# Designing an antibody Fv against rice ATG12

The target is the ubiquitin-like protein ATG12 from Oryza sativa subsp. japonica.

Target sequence: MAAVAAEQKKVVVHFRSTGNAPQLKQSKFKIGGNEKFLKIIDFLRRQIHQDTVFLYVNSAFSPNPDELIIDLYNNFGIDGQLVVNYASSMAWG

Starting Fv, numbered sequentially along each chain: VH: QVQLVQSGAEVKKPGASVKVSCKASGYTFNLAETHWVRQAPGQGLEWMGRIINYDGNAKYAPRLQDRVTMTRDTSTSTVYMELSSLRSEDTAVYYCARAEVINNKVYWGQGTTVTVSS VL: DVVMTQSPLSLPVTLGQPASISCKSSQSLVDSNGNTLLHWFQQRPGQSPRRLIYKVSNRASGVPDRFSGSGSGTDFTLKISRVEAEDVGVYYCMQSLQTPPTFGQGTRLEIK

All structures and outcomes here are computed predictions, untested by experiment.

## The CDR3 loops and the target's tail

The first variant carries heavy p.Asn104His in CDR-H3, where the asparagine only grazes target Met90 and Gly93. In the model, the mutation leaves the binder about as sticky as the starting design, which remains the reference, our best design so far. Histidine grazes the same residues, so it probably adds little.

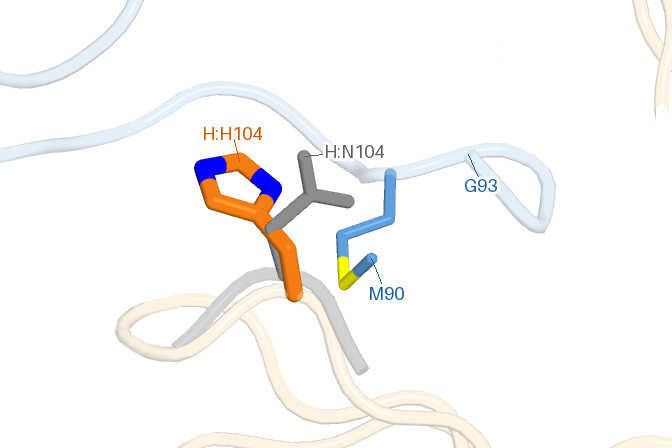
Heavy p.Asn104His near target Met90 and Gly93, with the old side chain gray, the new one orange and target residues blue. Each close-up shows one of several predicted models, with close polar atoms joined by dashes; some don't hold up in repeat predictions, and the text doesn't count them.

Light p.Pro101Asp replaces a CDR-L3 proline that has no stable contact with the target. Predicted association seems to hold, and the reference stays. Aspartate hydrogen-bonds to target Trp92, but the cost of stripping water from a carboxylate may cancel that gain.

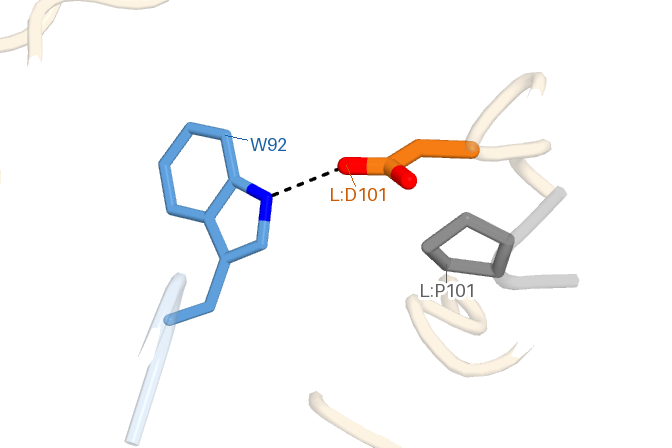
Light p.Pro101Asp beside target Trp92.

Next, light p.Pro101Asp joins heavy p.Ile102Leu and light p.His39Leu. Heavy Ile102 rests against target Tyr56 and Ala60, while light His39 touches target Trp92 and hydrogen-bonds to its backbone. The variant looks like a better binder in the prediction and becomes the reference. Both leucines keep their predecessors' packing partners, the histidine's bond disappears, and light Asp101 again bonds to target Trp92. A more hydrophobic wall may suit the indole, but no single mutation can take the credit.

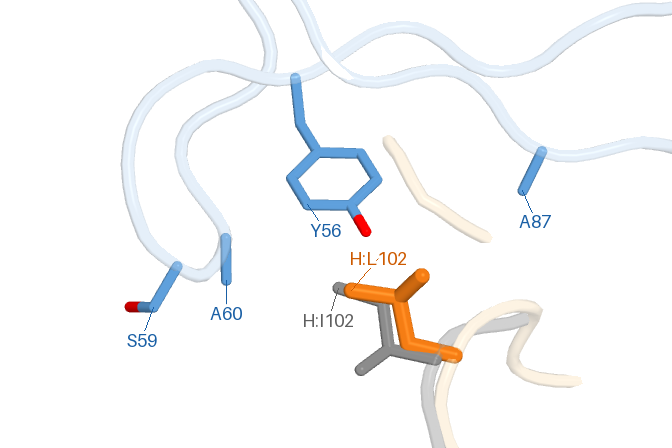
Heavy p.Ile102Leu with target Tyr56, Ser59, Ala60 and Ala87.

## CDR-H1 and CDR-H2 along the target's strand

Heavy p.Asn30Gln and p.Ala32Leu come with light p.Lys55Ser. Heavy Asn30 hydrogen-bonds to the target's Ser62 backbone and Asn64, heavy Ala32 skims target Phe54, and light Lys55 touches target Gly93. On this prediction, binding would be far weaker, so the reference stays. The model cannot place this variant reliably, leaving no contacts to explain the loss.

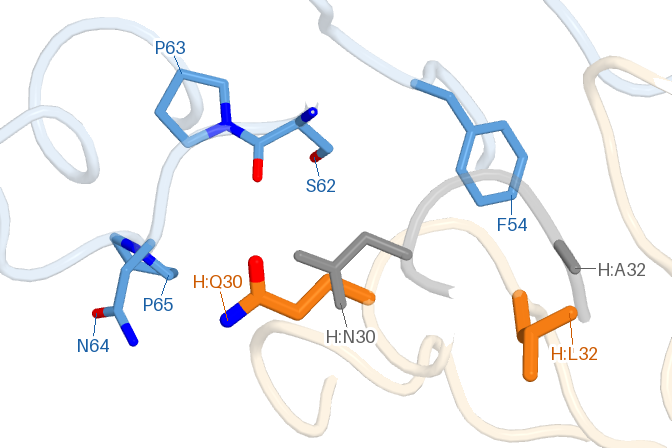
Heavy p.Asn30Gln and p.Ala32Leu with target Phe54, Ser62 and Asn64.

Now consider heavy p.Glu33Ile, p.Tyr54Gln and p.Ala99Ile. The glutamate hydrogen-bonds to target Ser89 and touches target Ala91, which the alanine only brushes. The tyrosine lies against target Ile41, Val53 and Phe54, bonding to that valine's backbone. Of the reference and this variant, the better predicted binder is the variant, which is carried forward.

Heavy Ile33 now covers target Thr52, Phe54 and Ala91, and heavy Ile99 reaches target Trp92. Heavy Gln54 still touches target Ile41 and Phe54, and hydrogen-bonds to the target's Leu55 backbone and Ser62. Nonpolar cover beside well-placed polar bonds plausibly suits this strand, though the contributions are not separated.

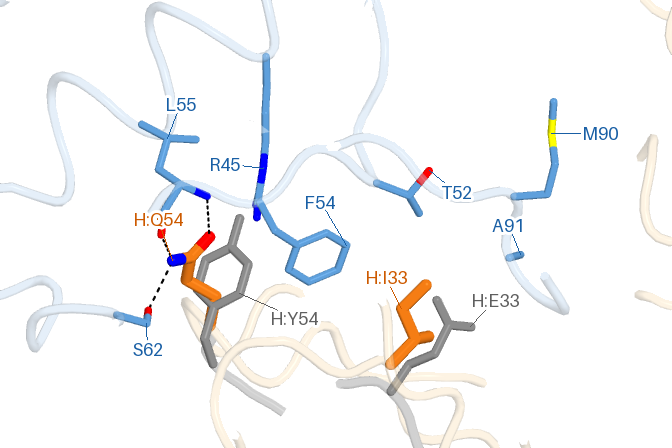
Heavy p.Tyr54Gln and p.Glu33Ile with target Thr52, Phe54, Leu55, Ser62 and Ala91.

Heavy p.His35Ile replaces a histidine that both packs against and hydrogen-bonds to target Ala91 and Trp92. The computed binding call is greatly weakened, and histidine stays. Isoleucine keeps only the packing against the tryptophan. This site seems to need a polar partner for the target's backbone, which a hydrocarbon cannot supply.

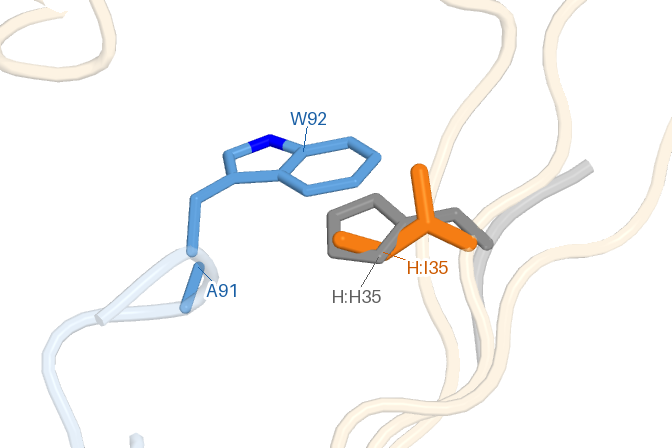
Heavy p.His35Ile beside target Ala91 and Trp92.

Heavy p.Asn57Leu changes a CDR-H2 residue with no lasting target contact. In the model, it renders the binder slightly stickier and enters the reference. Leucine lies against target Arg45 and Asp51, probably exploiting the carbon atoms that even charged residues offer for packing.

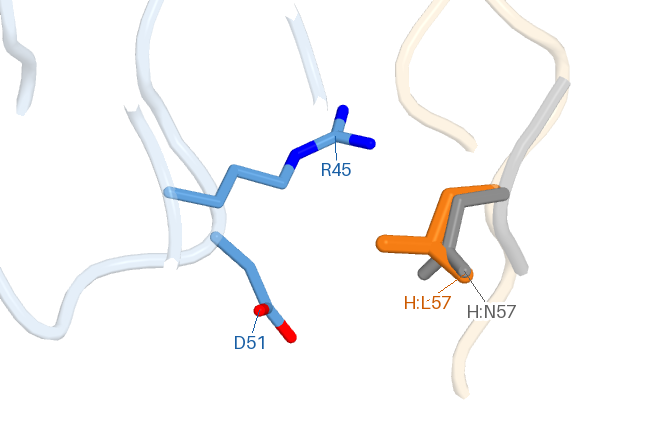
Heavy p.Asn57Leu beside target Arg45 and Asp51.

## CDR-H3 at the target's C-terminus

Heavy p.Ile99Ala trims a side chain that touches target Trp92. Predicted association seems to hold, and the reference keeps isoleucine. Alanine scarcely reaches target Ala91, but heavy Val106 now meets the tryptophan and may compensate. The earlier joint gain therefore probably owes more to heavy positions 33 or 54.

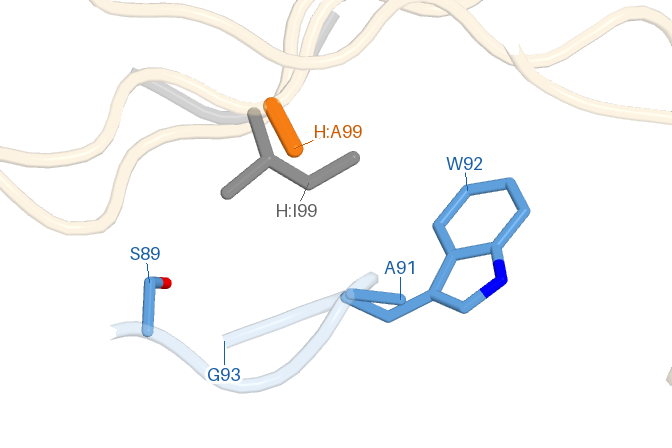
Heavy p.Ile99Ala with target Ser89, Ala91, Trp92 and Gly93.

Heavy p.Asn104Tyr replaces an asparagine that by now rests on target Gly93. The modelled variant looks like a far worse binder than the reference and is dropped. Tyrosine settles against target Ser89 instead, and heavy Ile33 loses touch with target Ala91. Since histidine is tolerated here in the starting design, the larger ring may be what disturbs the tail.

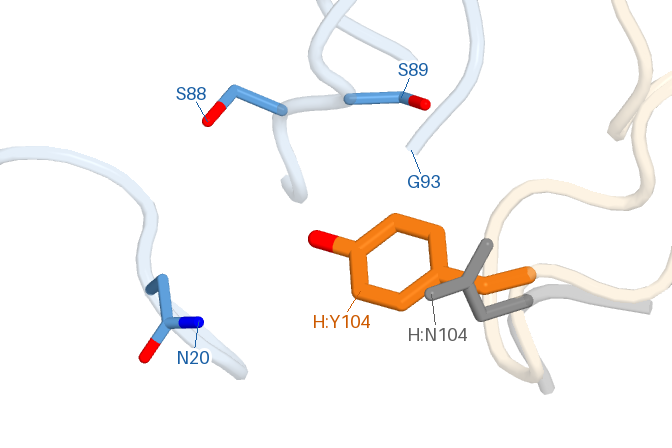
Heavy p.Asn104Tyr with target Asn20, Ser88, Ser89 and Gly93.

## CDR-H1 and the loop around target Ser62

Heavy p.Phe29Ser, p.Leu31Pro and p.Ile99Leu come together. The phenylalanine has no stable target contact, the leucine touches target Tyr56, Ala60 and Ser62, and the isoleucine meets target Trp92. On this prediction, binding would be weaker, and the reference stands.

Heavy Ser29 bonds to target Ser62, and heavy Leu99 touches target Trp92 and Gly93. Heavy Pro31, however, meets only target Phe54, while heavy Asn30 and Gln54 lose their bonds to target Ser62. A reshaped CDR-H1 may be responsible, though no mutation is isolated.

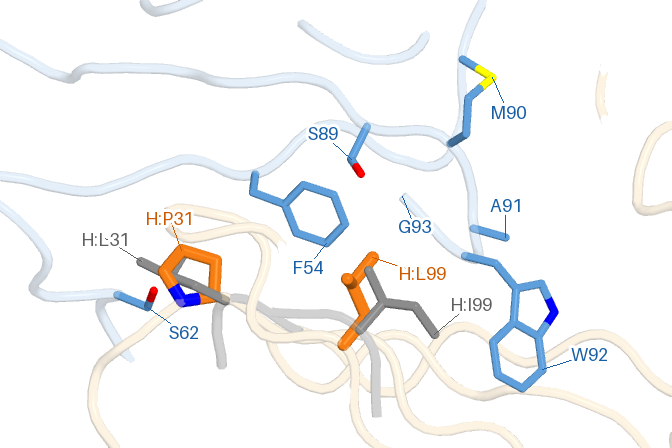
Heavy p.Leu31Pro and p.Ile99Leu with target Phe54, Ser62, Trp92 and Gly93.

Heavy p.Leu31Gly alone removes that side chain from target Tyr56, Ala60 and Ser62. Of the two designs, the better predicted binder is the reference, which is retained. Glycine merely brushes target Phe54. Lost nonpolar packing is the likely cost, consistent with the proline variant, and a more flexible loop may add to it.

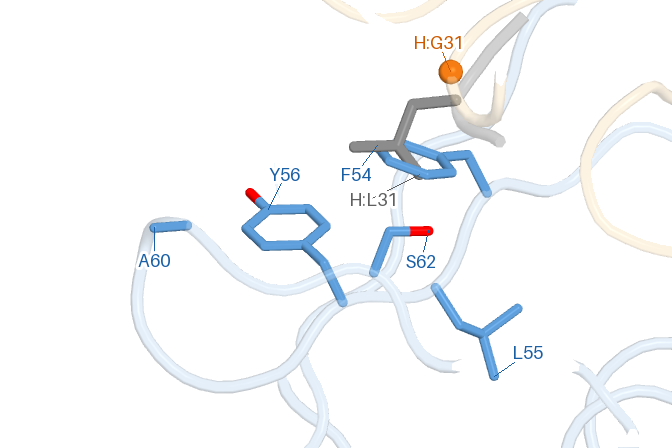
Heavy p.Leu31Gly with target Phe54, Tyr56, Ala60 and Ser62.

## The light-chain pocket wall and the heavy-chain loops

Light p.Met94Leu alters a CDR-L3 residue lying against target Trp92. The computed binding call is slightly improved, and the variant becomes the reference. Leucine keeps that contact and, being less flexible, may cost less to hold in place. Heavy His35 loses its hydrogen bond to the tryptophan, suggesting that this particular bond is dispensable.

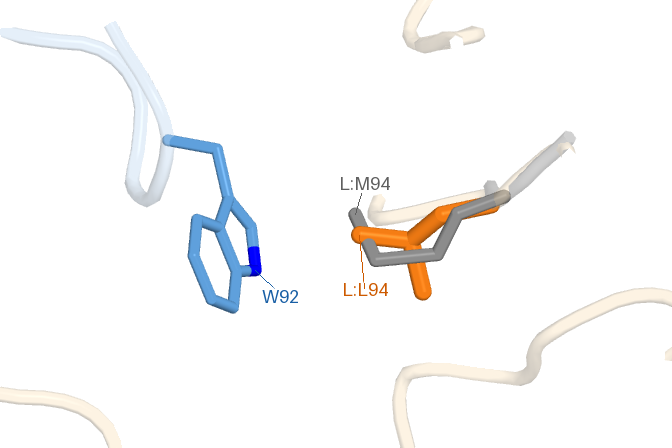
Light p.Met94Leu beside target Trp92.

Heavy p.Thr34Asn and p.Lys105Glu accompany light p.Leu94Met. Neither heavy residue steadily contacts the target, while the leucine touches target Trp92. In the model, these mutations render the binder less sticky, and none is kept. Methionine still meets the tryptophan, and the new heavy residues remain out of contact. Reversing the previous small gain may contribute, but contacts at the mutated sites do not explain the result.

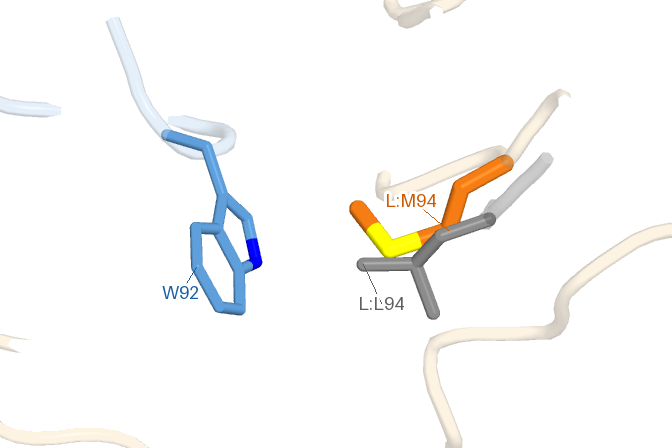
Light p.Leu94Met beside target Trp92.

Heavy p.Gln54Phe and p.Ile99Ala are combined with light p.Leu39His. The glutamine touches target Ile41 and Phe54 and bonds to target Leu55 and Ser62, while the isoleucine and leucine both contact target Trp92. Predicted association deteriorates sharply, so the reference stays.

Heavy Phe54 retains only target Ile41, heavy Ala99 grazes target Ala91, and light His39 still touches the tryptophan. Because heavy p.Ile99Ala alone changes little in an earlier reference, suspicion falls on the lost glutamine bonds, the more polar pocket wall, or both.

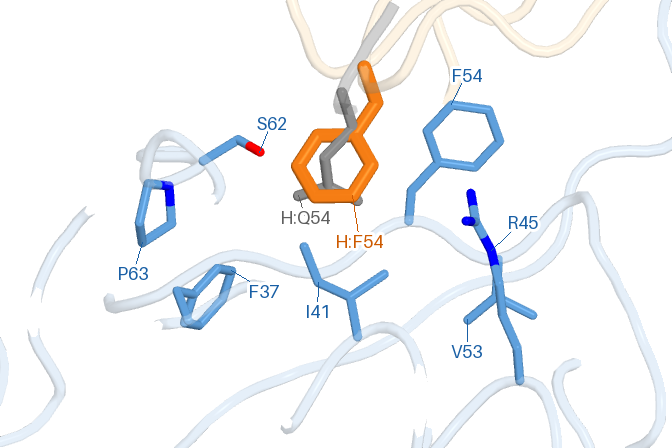
Heavy p.Gln54Phe with target Ile41, Arg45, Val53, Phe54 and Ser62.

## The interface as a whole

The best design carries heavy p.Glu33Ile, p.Tyr54Gln, p.Asn57Leu, p.Ala99Ile and p.Ile102Leu, with light p.His39Leu, p.Met94Leu and p.Pro101Asp. Its interface is modelled confidently, and it is predicted to bind far better than the starting design.

Final sequence: VH: QVQLVQSGAEVKKPGASVKVSCKASGYTFNLAITHWVRQAPGQGLEWMGRIINQDGLAKYAPRLQDRVTMTRDTSTSTVYMELSSLRSEDTAVYYCARIEVLNNKVYWGQGTTVTVSS VL: DVVMTQSPLSLPVTLGQPASISCKSSQSLVDSNGNTLLLWFQQRPGQSPRRLIYKVSNRASGVPDRFSGSGSGTDFTLKISRVEAEDVGVYYCLQSLQTPDTFGQGTRLEIK

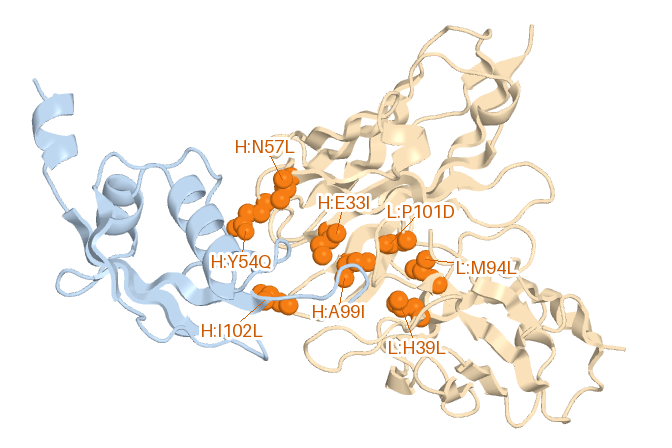
The final complex, with the target pale blue, the binder pale orange and side chains that differ from the start as orange spheres.

The predictions favor a largely hydrophobic pocket for target Trp92, lined by light Leu39, Phe41 and Leu94 and heavy Val37 and Trp108. Heavy His35 supplies a polar partner for the target's Ala91 backbone. Light Asp101 bonds to the tryptophan but brings no clear gain alone, and heavy position 99 accepts alanine or isoleucine.

Along the target's strand and neighboring loops, they favor aliphatic side chains at heavy positions 31, 33 and 102, a modestly helpful leucine at heavy 57, and hydrogen-bonding amides at heavy Asn30 and Gln54. Of these, only positions 31 and 57 are tested singly.

They disfavor stripping away heavy Leu31, replacing heavy His35 with a nonpolar side chain, and placing bulky tyrosine at heavy 104. With less certainty, because the evidence comes from combined mutations, they also argue against enlarging heavy positions 30 and 32 or giving up the hydrogen bonds of heavy Gln54.